# Designing a minibinder against Immunity protein 8

The target is Immunity protein 8 from the Rhizobium/Agrobacterium group.

Target sequence: MRAEIKSYSMVGGELANYWPDDPTDFCVGMDVTVGVIGGEGGDIFSFEVCSPKWFHKNRVDKPTFARHVLFVNEYDEAAIKLAVQQLVNSVFGETWDEIATTLARYMFWEFEDYDVSSPSA

Starting binder sequence: QAVAIYVHRNARGERVANVTVAEPLVRHQRPIFLREGDDLAEVRARILAFVARHPDDPALLRETARRLTLEMLR

Folding the sequences together gives this model.
Amino acid sequence: MRAEIKSYSMVGGELANYWPDDPTDFCVGMDVTVGVIGGEGGDIFSFEVCSPKWFHKNRVDKPTFARHVLFVNEYDEAAIKLAVQQLVNSVFGETWDEIATTLARYMFWEFEDYDVSSPSA
Amino acid sequence: QAVAIYVHRNARGERVANVTVAEPLVRHQRPIFLREGDDLAEVRARILAFVARHPDDPALLRETARRLTLEMLR
Repeated sequence: MRAEIKSYSMVGGELANYWPDDPTDFCVGMDVTVGVIGGEGGDIFSFEVCSPKWFHKNRVDKPTFARHVLFVNEYDEAAIKLAVQQLVNSVFGETWDEIATTLARYMFWEFEDYDVSSPSA
Repeated sequence: QAVAIYVHRNARGERVANVTVAEPLVRHQRPIFLREGDDLAEVRARILAFVARHPDDPALLRETARRLTLEMLR
């Protein structure tokens, strides 16, 4: 079983219209929908795209774990999408949950904390 | 500070409302399944309860409540 990207999105605007005031000093939230190749649906995976300059100024005032962050020196939509595409292309599994669990090491999987014994979180 | 409610089919073909509250430096997300036979008013209430906690912003909650229709959840 292999995965494919279905779409990208962001909260608060259109990705196609986004441009940071300073492409070397920014942080933006991004979502990618990933599903099985040829499948109709997909799960939402969320991450932040940050420049190291922004992260240093805004997040690291004490020892800090970072999760679900893609670092880029400069904002470049095509390079960001290529990096995400390369990650998605590198994963495979016997089940979707195996693939999604692997992707969850890099991006926040929308069902990451979901308890299957509780049908609504 | 924005609220996005993204009704989509997950990788297993199930309908889900992904509720995202985006603050300047923090994002809060919750998937809520939209199952056949659900009381849609109850589902809507659960979505709004989540929004009310992240952050406690009455204007944002009121705006979300105006935009979140039962038809979106069908």

All structures and effects on binding described here are computed predictions, not measurements.

## The strands and their connecting loops

Variant N18Y/T20Y has lower predicted target affinity than the starting design, which remains the current lead. On the binder's second strand, N18 lies against target I44 and hydrogen-bonds to target E110, while T20 only grazes target V11. Two tyrosines may be too bulky here, but the variant cannot be placed reliably on the target, so its contacts are unknown.

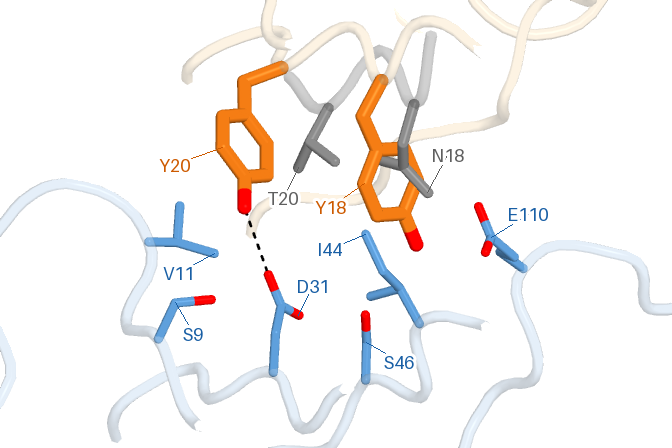
N18Y and T20Y near target V11, I44 and E110, with old side chains in gray, new ones in orange and target residues in blue. In every panel, a dashed line is a polar contact in that particular model; the text counts only contacts that most of the models share.

The binder is next changed by Y6D, H8N, R12H and F33D. What follows is a large impairment of predicted binding. In the current lead, Y6 and H8 cover target I44, H8 hydrogen-bonds to target G42 and E110, R12 forms a salt bridge with target D97, and F33 rests on target F111 and Y114. No dependable complex emerges. Losing aromatic surface and a positive charge could both contribute, but the four mutations cannot be judged separately.

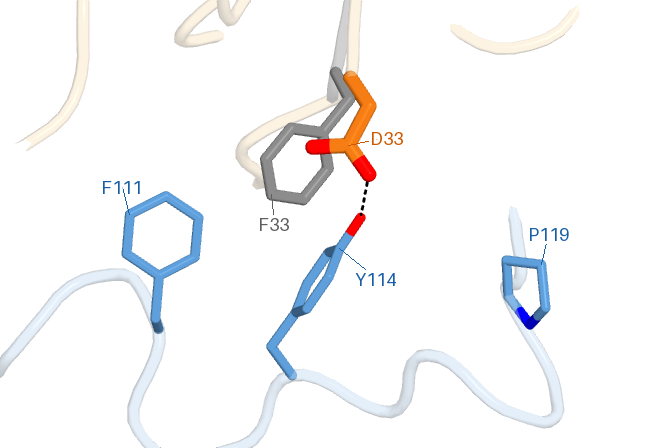
F33D beside target F111, Y114 and P119.

What A11E and L25P do together is sharply reduce predicted binding. Both lie in binder loops: A11 nestles against target G42 and W96, its backbone hydrogen-bonded to target D43, and L25 brushes target W54 and R59. Proline could distort its loop, but the variant's placement is too uncertain to show the cause.

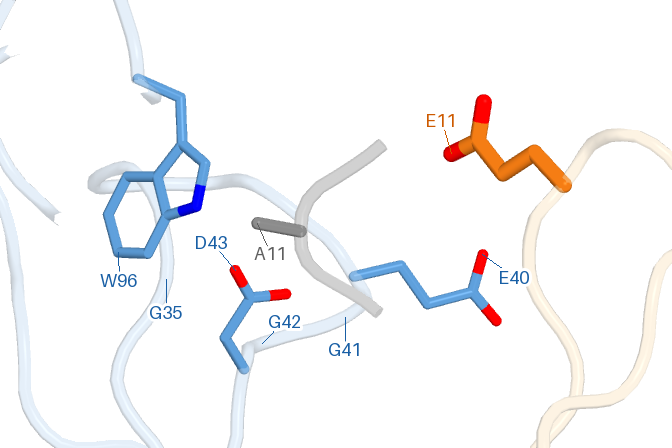
A11E near target G42, D43 and W96, with the variant overlaid on the current lead's pose.

Variant N10L/N18D has much lower predicted affinity than the current lead. Binder N10, on the first strand, touches target F111, and leucine replaces its polar amide with a branched hydrocarbon. Aspartate at binder position 18 puts a negative charge where the asparagine hydrogen-bonds to target E110. Repulsion is plausible, though there is no trustworthy structure to confirm it.

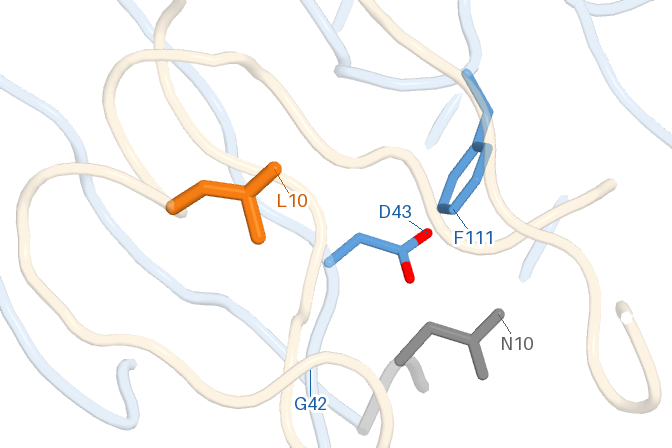
N10L near target G42, D43 and F111, superimposed on the current lead's pose.

The binder is changed by R9W, N18D, Q29M and F33R, and predicted binding is impaired. Binder R9 pairs with target G42 backbone to backbone, a bond tryptophan could in principle keep. On the third strand, Q29 hydrogen-bonds to target S46 and leans on target F108. Methionine lacks its amide, N18D again brings an acid toward target E110, and F33R removes an aromatic ring. Any of these could matter, as the new binding geometry is unresolved.

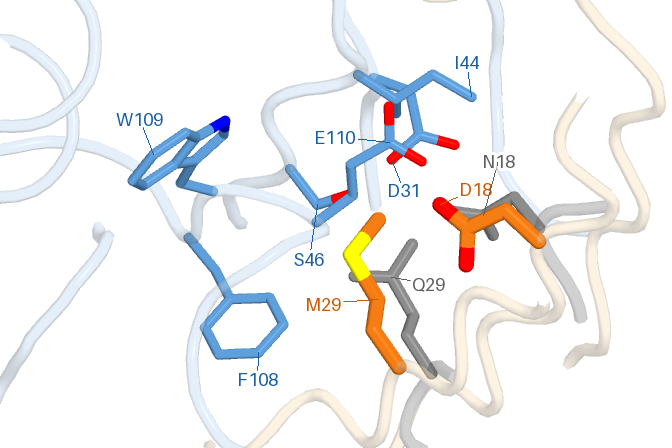
Q29M and N18D with target I44, S46, F108 and E110.

The effect of A11E with F33D is to reduce predicted binding greatly. The new contacts cannot be assigned, but a small, charged aspartate seems a poor substitute for the phenylalanine that meets target F111 and Y114. Both mutations have appeared only alongside others, so their individual costs are unknown.

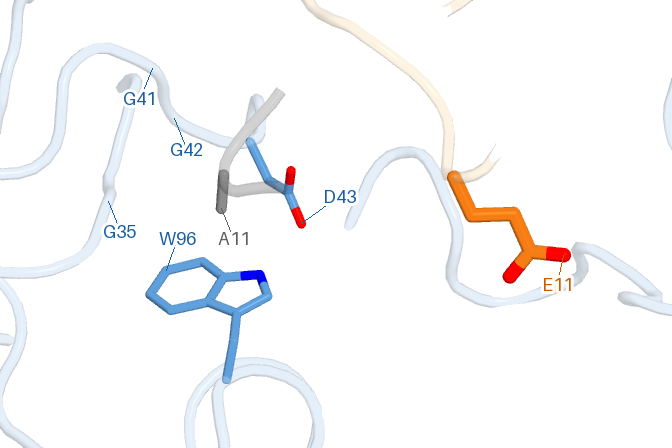
A11E among target G35, G42, D43 and W96, laid onto the current lead's pose.

## The third strand and the surface around target F111

Variant Q29H/P31I has lower predicted affinity than the current lead. Binder I31 sits against target E110 and F111, as the proline does. Binder H29 keeps the contact with target F108 and reaches E110, but loses the hydrogen bond to target S46. The salt bridge from binder R27 to target D31 also disappears, suggesting that packing alone does not replace this strand's polar interactions.

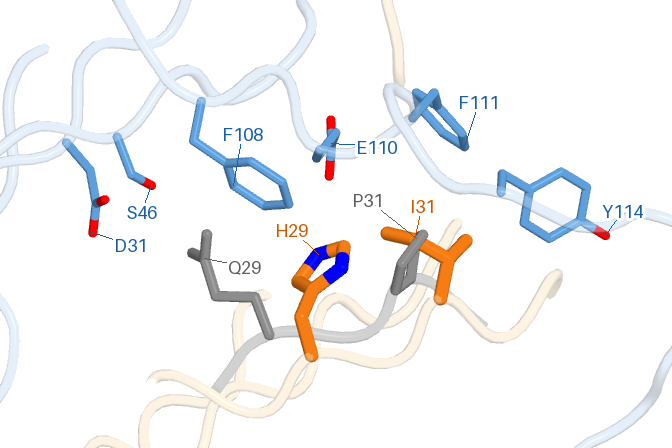
P31I and Q29H facing target S46, F108, E110 and F111.

The binder is changed by A2W and N10L. A large impairment of predicted binding follows, with no well-defined complex. Binder A2, on the first strand, only skims target V11 and G12. Since both variants carrying N10L fare badly, leucine may fit poorly beside target F111, although the bulky tryptophan could also be responsible.

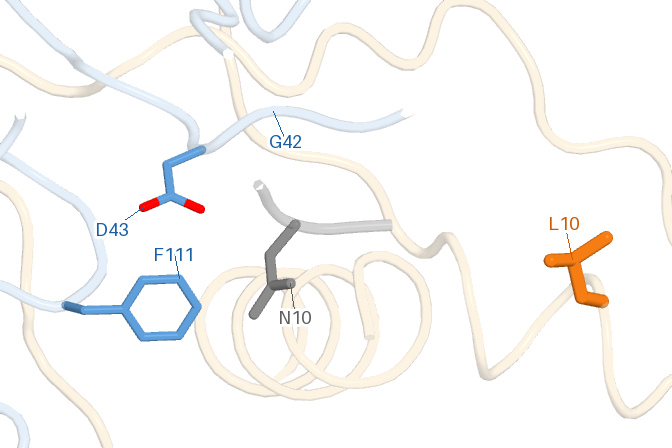
N10L beside target G42, D43 and F111, shown in the current lead's pose.

What A2R and Q29P do is reduce predicted binding. Binder R2 stays as peripheral as the alanine, whereas P29 gives up the contacts with target S46 and F108. New contacts from binder Y6 to target D31 and from binder H28 to target F108 do not make up the difference. Proline is the likelier cause, since it lacks the side-chain amide and generally suits strands poorly.

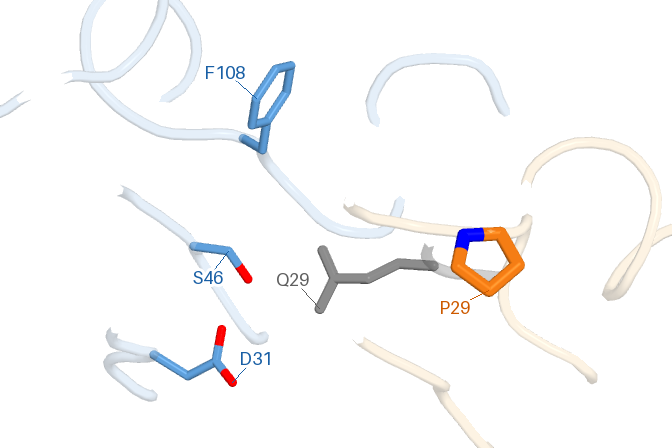
Q29P opposite target D31, S46 and F108.

Variant A11Q/R27K/Q29F/F33W has much lower predicted affinity and no reliable placement. Some of these mutations look conservative, yet lysine offers target D31 a different hydrogen-bonding geometry from arginine, and tryptophan needs more room beside target F111 and Y114. Phenylalanine also cannot reproduce the bond from binder Q29 to target S46. Every variant that replaces Q29 loses ground, though always with other mutations present.

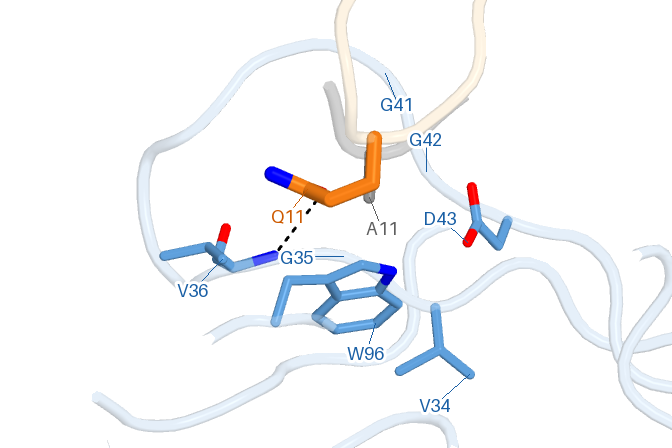
A11Q near target V36, G42, D43 and W96.

The binder is changed by N18Q, L25I, R30M and F33H, and predicted binding is severely impaired. N18Q lengthens the side chain that meets target I44 and E110, and F33H offers target F111 and Y114 a smaller, more polar ring. In the current lead, R30 touches target A121, while L25 makes only glancing contact. With the variant's orientation uncertain, the contacts do not single out a cause.

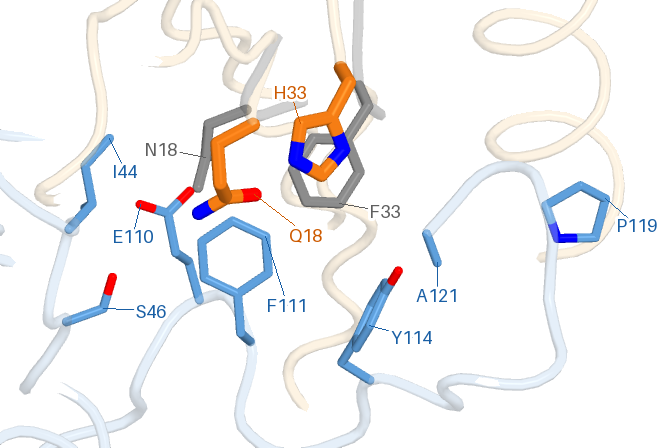
N18Q and F33H with target I44, E110, F111 and Y114.

## The loop beside target W96

What N10S and A11E do is leave predicted binding about where it was, so the current lead is retained. Binder S10 still touches target F111. Binder E11 preserves the alanine's contacts, extends to target G35 and V36, and hydrogen-bonds to the V36 backbone. Glutamate can therefore be accommodated, at least beside serine, which suggests that L25P and F33D contribute to the earlier losses with A11E. Extra contacts need not bring a net gain.

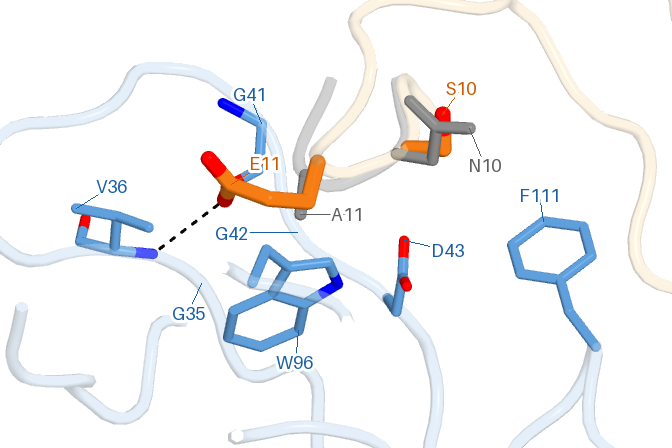
A11E and N10S among target G35, V36, W96 and F111.

Variant Y6R/A11V has higher predicted affinity and becomes the current lead. On the first strand, binder R6 keeps the tyrosine's contact with target I44 while adding a hydrogen bond to target S9 and a salt bridge with target D31. Binder V11 retains the backbone hydrogen bond to target D43 and now packs against that residue as well as target G42 and W96. Charge pairing and a snugger loop are both plausible contributors.

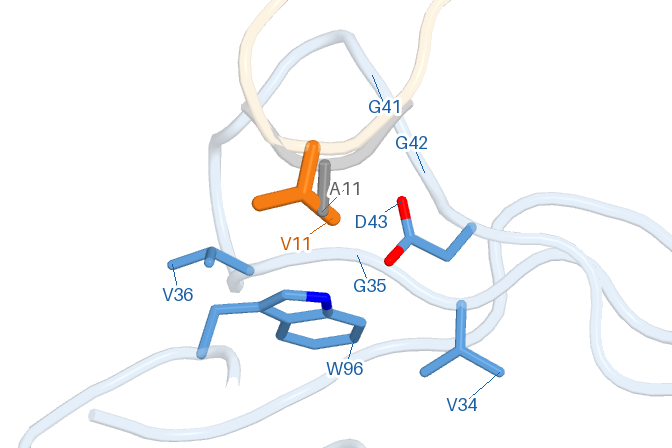
A11V beside target G42, D43 and W96.

## The region around target D31 and E48

The current lead is changed by N10Y, L25K, R27H and I32T. The result is a large impairment of predicted binding, and none of the four is kept. In this lead, L25 lies against target C27, E48, W54, F55 and R59, while R27 forms salt bridges with target D31 and E48 and hydrogen-bonds to target S46 and the F47 backbone. Binder N10 and I32 touch target F111 and S120, respectively. A shorter, mostly neutral histidine probably cannot sustain the arginine's network, but the variant yields no reliable structure to check.

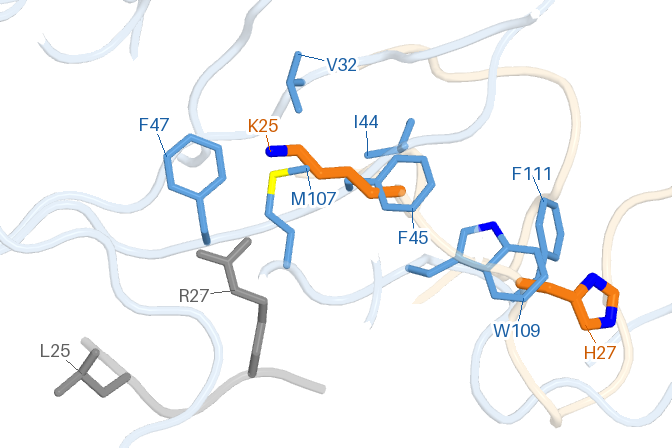
R27H and L25K laid onto the current lead's pose, with target residues including I44, F45, F47 and W109.

What R6Y and L25G do is boost predicted binding greatly, making this variant the current lead, with A11V retained. The restored binder Y6 trades the salt bridge for a hydrogen bond to target D31, bonds to the backbone of target M10, and rests on target S9 and I44. Binder G25 only lightly touches target C27, E48, W54 and R59. Less packing does not itself explain a gain; glycine may relieve crowding or allow a more favorable turn. Its effect is not separated from that of the tyrosine.

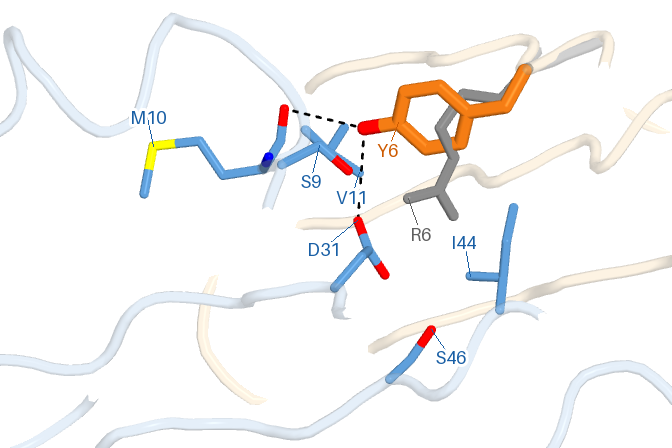
R6Y near target S9, M10, D31 and I44.

Variant Y6R/P55A/L61Y/M72Q has higher predicted affinity than the current lead, and all four mutations are kept. Binder R6 regains its hydrogen bond to target S9 and salt bridge with target D31, giving up the tyrosine's contacts with target M10 and I44. Binder positions 55 and 72, in loops, and 61, in the second helix, make no persistent target contact before or after. Arginine may suit the acidic site, but the other mutations could act through the binder's fold.

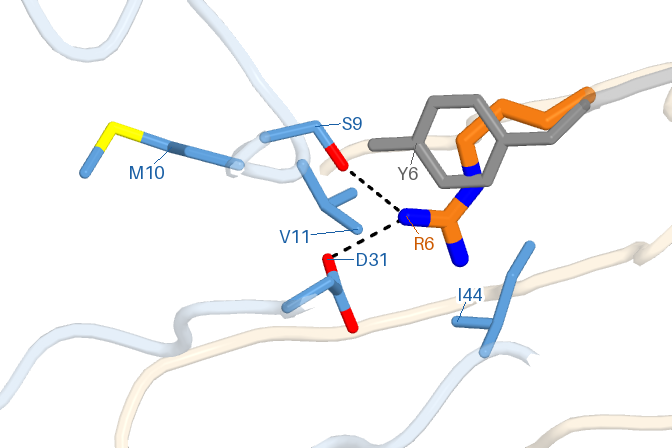
Y6R near target S9, M10, D31 and I44.

## The interface as a whole

This last variant is the best design overall, with far better predicted binding than the start. It carries Y6R, A11V, L25G, P55A, L61Y and M72Q.

Final binder sequence: QAVAIRVHRNVRGERVANVTVAEPGVRHQRPIFLREGDDLAEVRARILAFVARHADDPALYRETARRLTLEQLR

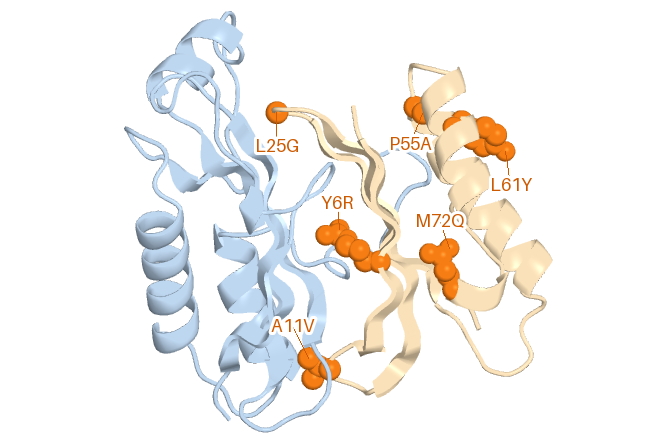
The final complex, with the target in pale blue, the binder in pale orange and side chains that differ from the start as orange spheres.

The predictions favor a binder that meets the target's acidic residues with positive or neutral polar side chains. Binder R27 pairs with target D31 and E48, binder R12 with target D97, and binder H8 and N18 with target E110, while binder Q29 hydrogen-bonds to target S46. At binder position 6, either arginine or tyrosine can engage target S9 and D31, with arginine in the best design.

For packing, the predictions favor binder F33 against target F111 and Y114, a small polar residue at binder position 10, and a compact valine at binder position 11 beside target W96. Binder positions 9 and 11 add backbone hydrogen bonds to target G42 and D43. Glycine suits binder position 25, whose backbone bonds to target E48 in the final model.

The predictions argue against aspartate at binder positions 6, 18 and 33, large hydrophobic residues at 10, proline at 25 or 29, and replacement of binder N18, R27, Q29 or F33. Because every variant combines mutations, each of these single-position preferences remains an inference.